# Reading a minibinder's interface with ribosomal protein S18-alanine N-acetyltransferase

A tyrosine stands on a helix of our target, ribosomal protein S18-alanine N-acetyltransferase, where both helices of a 63-residue minibinder meet it. Around it lie a tryptophan, leucines, more tyrosines and several charged side chains. Every structure and outcome described here comes from computation, and none from measurement.

Target sequence: MAIQNPLPNLTFEPMRLCDLQEIIKIENECFEDPWSETYYALSLKRPRSSEHFYAARHENSIVGYIVFSILHEEAHILNLAVPVAYRRQGIAKYLLTSALKMIQAHDGREVFLEVAVSNLPAQYLYRQFGFRICGTRKNYYGRSKDAYVFRKGEEIHVV

Starting binder: SNGNYNYVNAELVKIFFKILKKVLKEMGKEKEEKAVEYFLENRDTFKYMSPEKIEEKIKEHLQ

Predicted starting complex, target first:
């Protein structure tokens, strides 16, 4: 069993336009169908209040990032990436924890995401955070590349 | 089930990139910035459209 050593002194900060080159390098490393540089650039130049582009930093380096939306009581995890060199150091958990804290602070009561049925490590991570499968999207990532829809609801305490 | 469309944001972004790839192949890669800008400005409207209708609107805007 590999021992996971959390990286110390992480920060959770908005992406900046000057981060674009690092973000695109990570995006292309992590995904078969990466989001385009144009999409990131325009989103950062014209931020929308419902969308949140955040990065984890260690010293002067981006070590991962997460994109999520919050609109009314619904939130969506749109993208989550950690470069190979920084994996198994708790960064994905840190990003997701930090985003969920913001979602809760903005009155988000339900959180949704899509994950490839073949992406077992990501599914395992999301289940640890209380996400459960609530649907399937056939051919979401291409022919015969289905996605699960995962949902995390709020725990409502009855007084 | 009623023929109406209401995409969650992540699903809509995925549909957009499928459309974008097709549109840029047909109309030229120089159109990308205008297409992305249009999508971002109209995302709330597009979530209620079929993929075919979204593609039509994007192509109309790029012409």
């Amino acid at each position: 069993m590999a021992i996971q050593n959390p990286l110390p002194n992480l920060t959770f900060e908005p992406m900046r336009l000057c981060d674009l080159q690092e973000i695109i390098k990570i995006e292309n490393e992590c995904f078969e169908d990466p989001w385009s540089e144009t999409y990131y650039a325009l989103s950062l130049k014209r931020p929308r209040s419902s969308e949140h582009f955040y990065a984890a930093r260690h010293e002067n380096s981006i070590v991962g990032y997460i994109v999520f939306s919050i609109l009314h009581e619904e939130a969506h995890i749109l993208n989550l990436a950690v470069p190979v060199a920084y994996r198994r150091q708790g960064i994905a958990k840190y990003l997701l924890t930090s985003a969920l804290k913001m979602i809760q602070a903005h009155d988000g009561r339900e959180v949704f995401l899509e994950v490839a049925v073949s992406n077992l490590p990501a599914q395992y991570l999301y289940r640890q955070f209380g996400f459960r499968i609530c649907g399937t999207r056939k051919n979401y990532y291409g022919r015969s590349k289905d996605a699960y829809v995962f949902r995390k609801g709020e725990e409502i305490h009855v007084v | 089930s009623n023929g109406n469309y209401n995409y969650v944001n992540a699903e809509l972004v995925k549909i957009f990139f499928k459309i974008l790839k097709k549109v840029l192949k047909e109309m030229g890669k120089e159109k990308e910035e205008k297409a992305v800008e249009y999508f971002l400005e109209n995302r709330d409207t597009f979530k209620y459209m079929s993929p075919e209708k979204i593609e039509e609107k994007i192509k109309e805007h790029l012409q």

That tyrosine is target Y39. The binder's first helix runs past it and target W35, L78 and Y140, while the second lies along target T38, Y39 and L42. Each mutant is made from the working design, meaning the best so far, and is compared with it.

## E to W at position 37

Q: I'm tempted to drop E to W at position 37 from the panel. Would that mean missing a better binder?

A: No, it is predicted to bind about the same. Binder E37, on the second helix, forms a salt bridge with target R46. Tryptophan gives up the charge pair and rests against target L42 and R46, perhaps an even trade. The working design keeps E37.

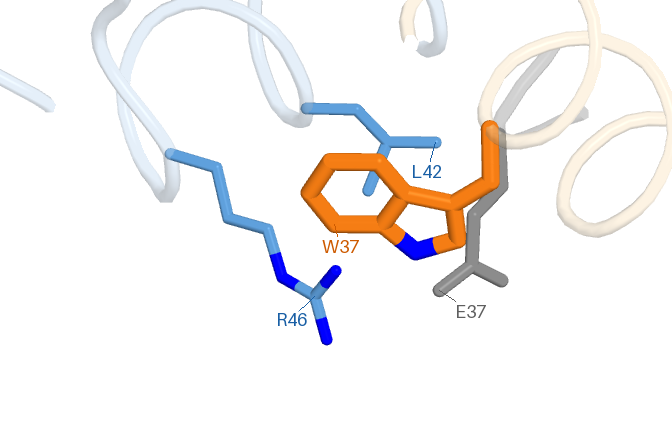
E to W at position 37 beside target L42 and R46, with the old side chain gray, the new one orange and target residues blue. Each close-up shows one of several predicted models, with close polar atoms joined by dashes; the discussion ignores those that don't recur across predictions.

## K to S at position 14

Q: Does K to S at position 14 strengthen or weaken the complex with the target?

A: It does neither in the prediction. Binder K14, on the first helix, pairs with target D33 and lies against target Y140 and Y141. Serine reaches only Y140, but binder K18 gains a hydrogen bond to that residue's backbone, which may compensate. K14 stays.

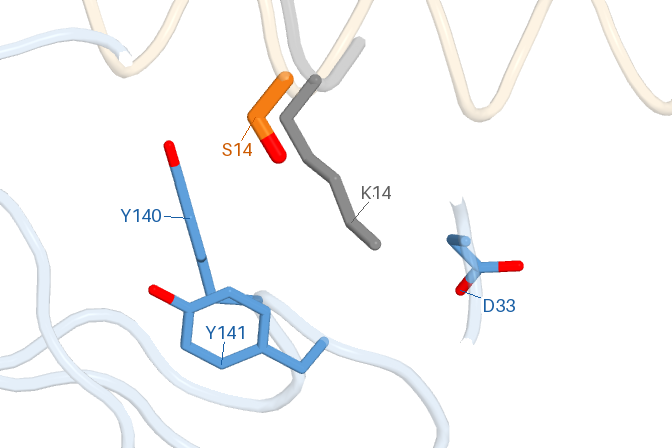
K to S at position 14, with target D33, Y140 and Y141.

## R to M at position 43

Q: With R to M at position 43, is binding to the target tightened or loosened?

A: Loosened, by the look of the prediction. Binder R43, on the second helix, sits near the like charge of target R48, but it hydrogen-bonds to target Y39 and forms a salt bridge with target E51. Methionine cannot replace those polar links. This explanation is tentative, because the mutant cannot be placed reliably on the target. R43 stays.

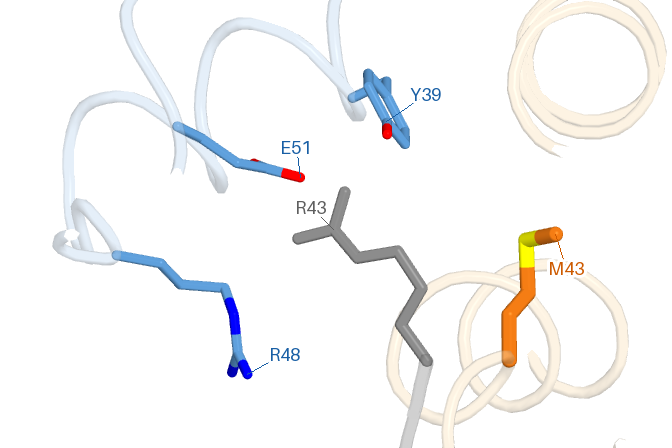
R to M at position 43, overlaid on the earlier design's pose, with target Y39, R48 and E51.

## V to I at position 13

Q: Can you tell me whether binding gets worse or better with V to I at position 13?

A: Better, the prediction says. Binder V13, on the first helix, touches target W35 and Y39, whereas isoleucine touches target W35 and L78. One extra carbon plausibly fills this hydrophobic space more fully while preserving the branched shape. I13 joins the working design.

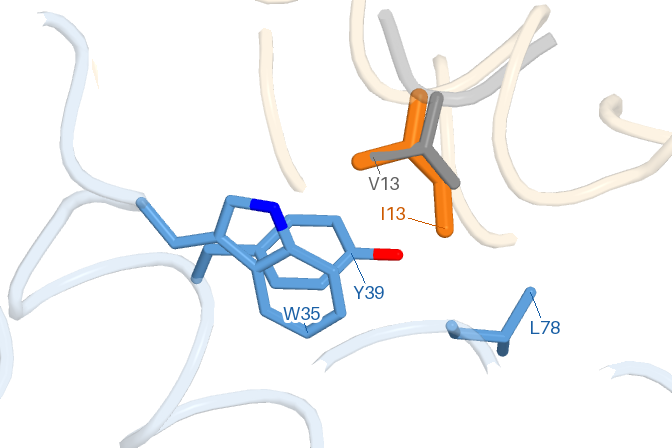
V to I at position 13, with target W35, Y39 and L78.

## N to P at position 9

Q: Would dropping N to P at position 9 mean missing a better binder?

A: Yes, keep it; it is predicted to bind better. Binder N9 hydrogen-bonds to target S69 in the starting design, but in the working design it only leans on target L78. Proline meets both target H76 and L78. Its rigid ring may also suit the start of the first helix, where the backbone needs no amide hydrogen for helical bonding. P9 is carried forward.

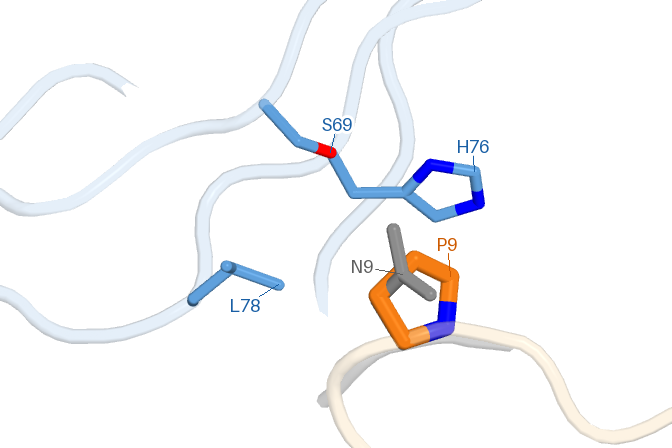
N to P at position 9, with target S69, H76 and L78.

## K to V at position 14

Q: Does K to V at position 14 strengthen or weaken the complex?

A: Neither, as modelled. Valine keeps lysine's contact with target Y140 and loses target Y141, while binder K18 again finds the Y140 backbone. The long lysine side chain seems dispensable, but with nothing gained overall, it stays.

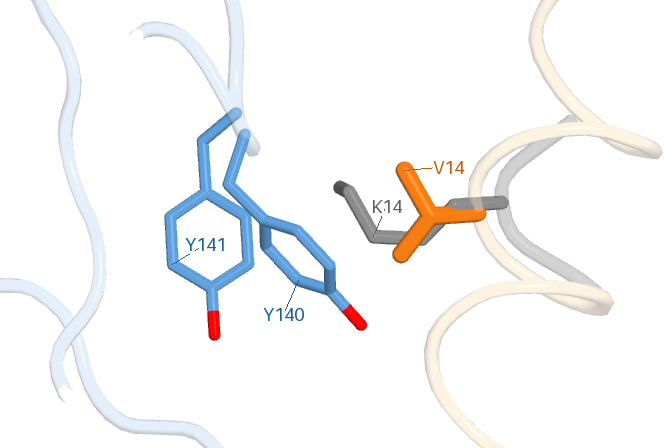
K to V at position 14, with target Y140 and Y141.

## E to W at position 37, alongside P9 and I13

Q: With E to W at position 37 in this background, is binding tightened or loosened?

A: Seemingly neither, by the prediction. Tryptophan again exchanges the salt bridge to target R46 for packing against target L42 and R46. Binder L40 also loses its backbone hydrogen bond to target R48, at no evident net cost. E37 remains.

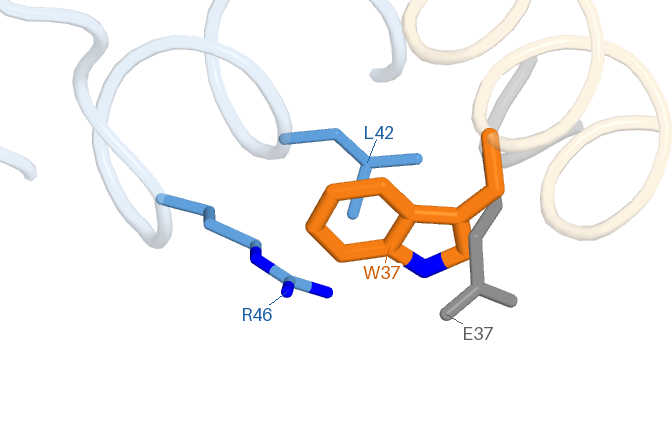
E to W at position 37, with target L42 and R46.

## L to A at position 40

Q: Can you tell me, please, whether binding gets worse or better with L to A at position 40?

A: Far worse, according to the prediction. Binder L40, on the second helix, nestles against target Y39 and L42. Alanine retains the backbone hydrogen bond to target R48 but reaches neither of those side chains, and the binder shifts on the target. Leucine's hydrophobic bulk probably seats this helix, and it stays.

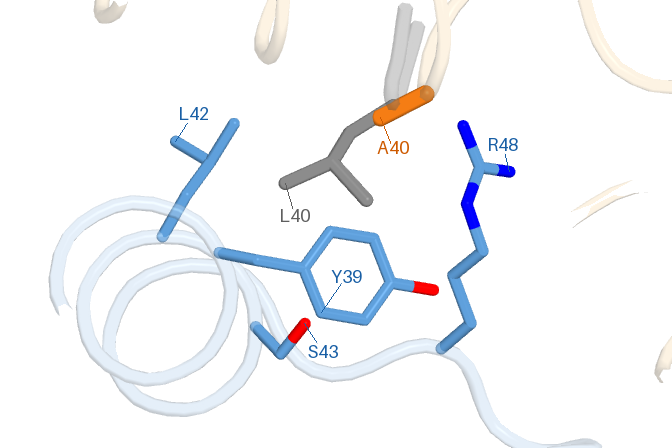
L to A at position 40, with target Y39, L42, S43 and R48.

## F to Y at position 17

Q: I'm tempted to drop F to Y at position 17. Would I miss a better binder?

A: No, drop it; predicted binding declines sharply. Binder F17, on the first helix, lies against target W35, S36 and Y39. Tyrosine adds hydrogen bonds to the side chain and backbone of S36 but loses W35. Accommodating the hydroxyl may pull the ring off the tryptophan, costing more than the new bonds return. F17 stays.

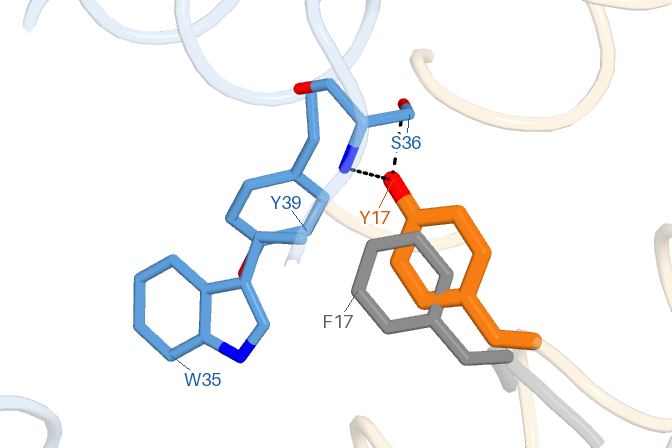
F to Y at position 17, with target W35, S36 and Y39.

## V to W at position 36

Q: Does V to W at position 36 strengthen or weaken the complex?

A: It weakens the modelled complex greatly. Binder V36, on the second helix, fits against target T38, Y39 and L42. Tryptophan touches the same residues, but binder E32 loses its hydrogen bond to target S36, and binder F39 comes away from target Y39. The large ring probably crowds its neighbours out of place. V36 stays.

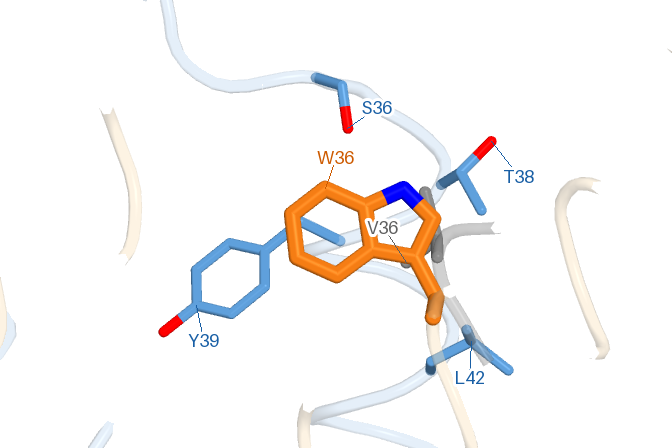
V to W at position 36, with target S36, T38, Y39 and L42.

## I to M at position 13

Q: With I to M at position 13, is binding tightened or loosened?

A: Greatly loosened, by the look of the model. In the working design, binder I13 touches target W35 and Y39, and so does methionine, so the contacts do not explain the drop. Possibly a flexible, unbranched chain fills the space less well than a compact, branched one. I13 stays.

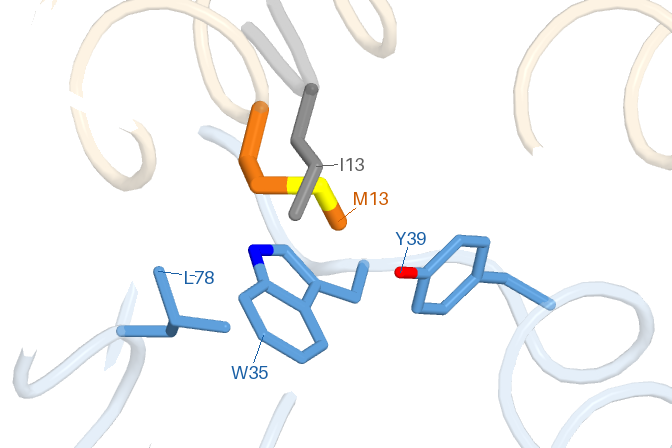
I to M at position 13, with target W35, Y39 and L78.

## V to S at position 8 and E to H at position 33

Q: Does binding get worse or better with V to S at position 8 plus E to H at position 33?

A: Better, as computed. Binder V8, in the loop before the first helix, only grazes target H76, E114 and R137, whereas serine hydrogen-bonds to E114. On the second helix, binder E33 hardly reaches target T38 and L42, whereas histidine settles against L42. Either new contact could help, and neither substitution can be credited alone. Both enter the working design.

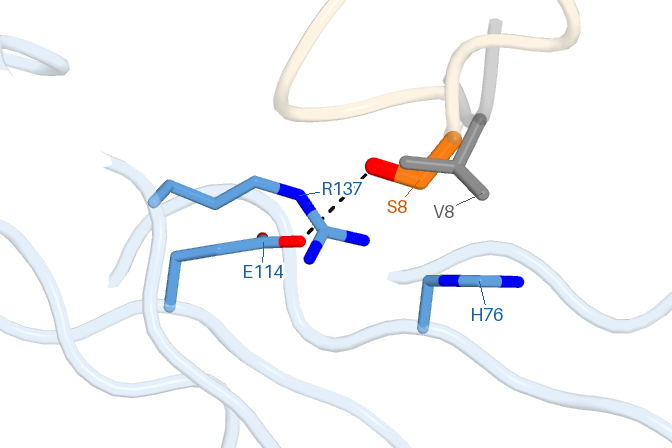
V to S at position 8, with target H76, E114 and R137.

## K to P at position 14

Q: Would leaving K to P at position 14 off the panel mean missing a better binder?

A: No, leave it off; predicted binding declines. Like serine and valine, proline keeps target Y140 and loses target Y141. Here, however, binder E11 also loses its packing and backbone hydrogen bond with Y140, and binder S8 lets go of target E114. Unlike position 9, this position is well inside the helix, where proline probably distorts the backbone. K14 stays.

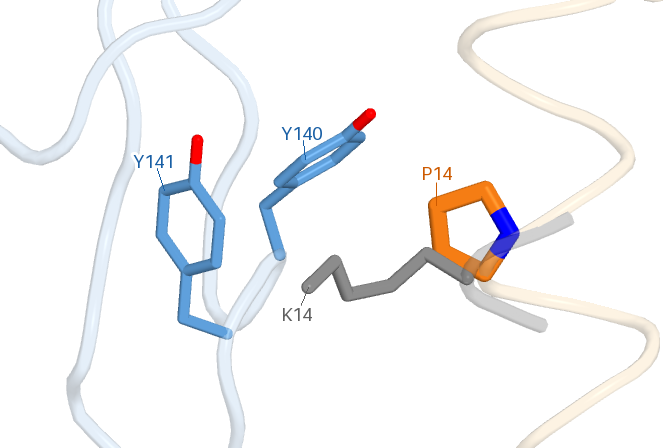
K to P at position 14, with target Y140 and Y141.

## V to M at position 36 and D to Q at position 44

Q: Do V to M at position 36 and D to Q at position 44 together strengthen or weaken the complex?

A: They weaken it in the prediction. Methionine keeps valine's contacts with target T38, Y39 and L42, but binder F39 loses target Y39, as it does with tryptophan at position 36. Further along the second helix, glutamine forfeits binder D44's salt bridge to target R48 and merely brushes target L71. Crowding, lost charge or both may be responsible. Neither substitution is kept.

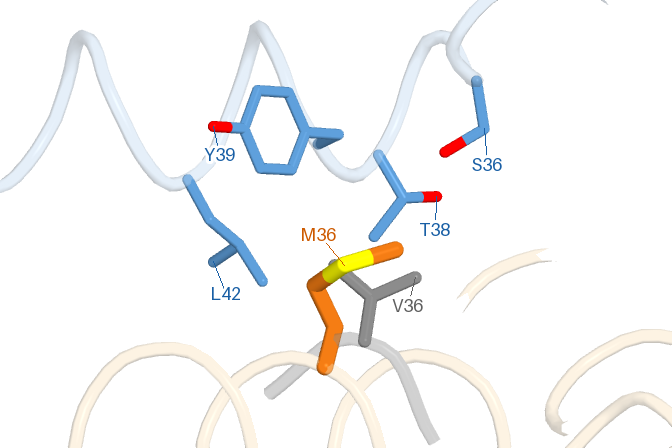
V to M at position 36, with target S36, T38, Y39 and L42.

## P to H at position 9 and K to I at position 18

Q: With P to H at position 9 and K to I at position 18, is binding tightened or loosened?

A: Loosened, going by the prediction. Histidine trades proline's contact with target H76 for packing against target E51 and L78, with a hydrogen bond to E51. Binder K18, on the first helix, hydrogen-bonds to the backbone of target N139 and Y140, while isoleucine makes no lasting contact. The cost could lie in losing those bonds, proline's rigidity or both. P9 and K18 stay.

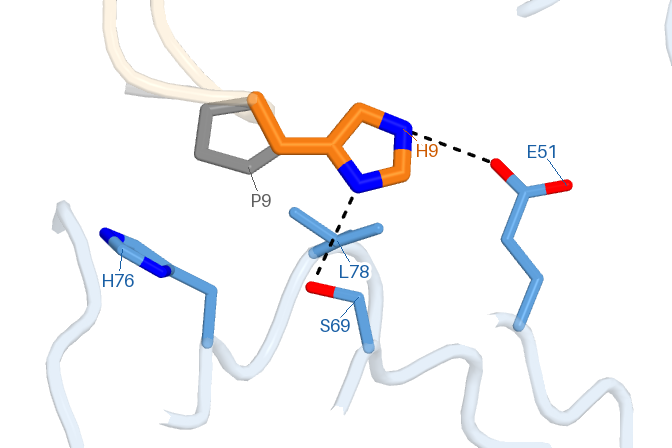
P to H at position 9, with target E51, S69, H76 and L78.

## K to S at position 14, alongside S8, P9, I13 and H33

Q: Can you tell me whether binding gets worse or better with K to S at position 14 in this background?

A: Most likely neither; predicted binding is about the same. Serine again holds target Y140 and gives up target Y141, which suggests that the Y141 contact adds little. The working design is unchanged.

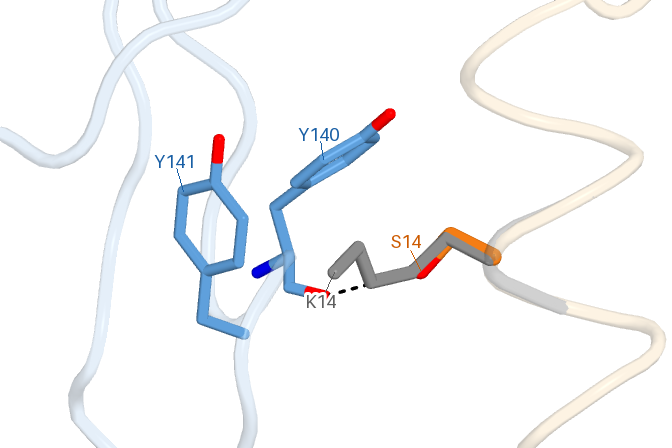
K to S at position 14, with target Y140 and Y141.

## I to M at position 13 and F to H at position 39

Q: I'm tempted to drop the mutant with I to M at position 13 and F to H at position 39. Would I miss a better binder?

A: No, drop it; predicted binding falls steeply. Methionine keeps target W35 and Y39 and adds target L78. On the second helix, binder F39 rests on target Y39, which the smaller, more polar histidine scarcely reaches. Binder S8 and E11 also lose their hydrogen bonds to target E114 and Y140, respectively. Methionine alone is very costly in an earlier background, so histidine's share is unclear. Neither is kept.

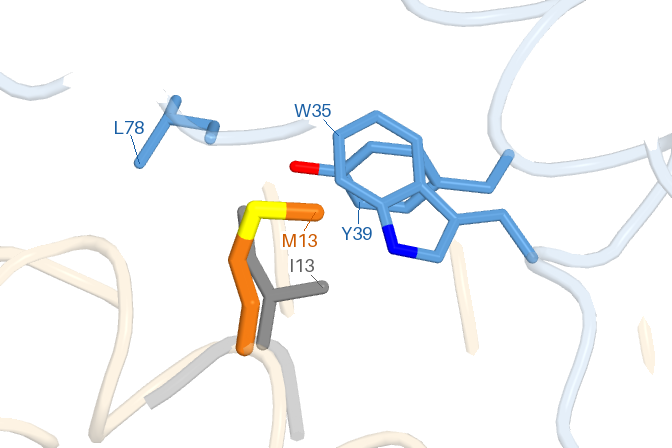
I to M at position 13, with target W35, Y39 and L78.

## What this target wants from a binder

The best design overall carries V to S at position 8, N to P at position 9, V to I at position 13 and E to H at position 33. It is predicted to bind far better than the start, with a confidently modelled interface.

Final binder: SNGNYNYSPAELIKIFFKILKKVLKEMGKEKEHKAVEYFLENRDTFKYMSPEKIEEKIKEHLQ

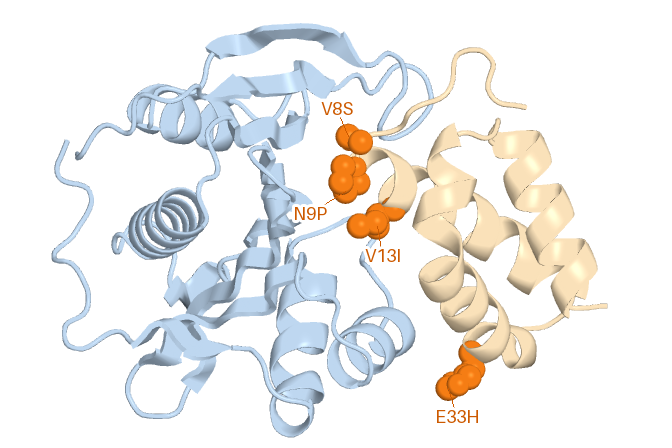
The whole final complex, with the target pale blue, the binder pale orange and side chains that differ from the start as orange spheres.

The predictions favor a closely fitted hydrophobic core over target W35, Y39 and L42. On the binder, that means branched isoleucine at position 13, phenylalanine at 17, compact valine at 36 and leucine at 40, with F39 alongside. Proline is favored at position 9, where the first helix begins, and S8 and H33 are favored as a pair.

Around that core, the predictions favor keeping binder R43 opposite target E51. Binder D44 opposite target R48, and binder K18 beside the backbone of target N139 and Y140, also look useful, though neither is tested alone. There is more freedom at binder position 14, which accepts lysine, serine or valine, and at 37, which accepts glutamate or tryptophan.

The binder substitutions to avoid, by these predictions, are methionine at 13, a mid-helix proline at 14, an added hydroxyl at 17, a bulky ring at 36 and a side chain as short as alanine at 40.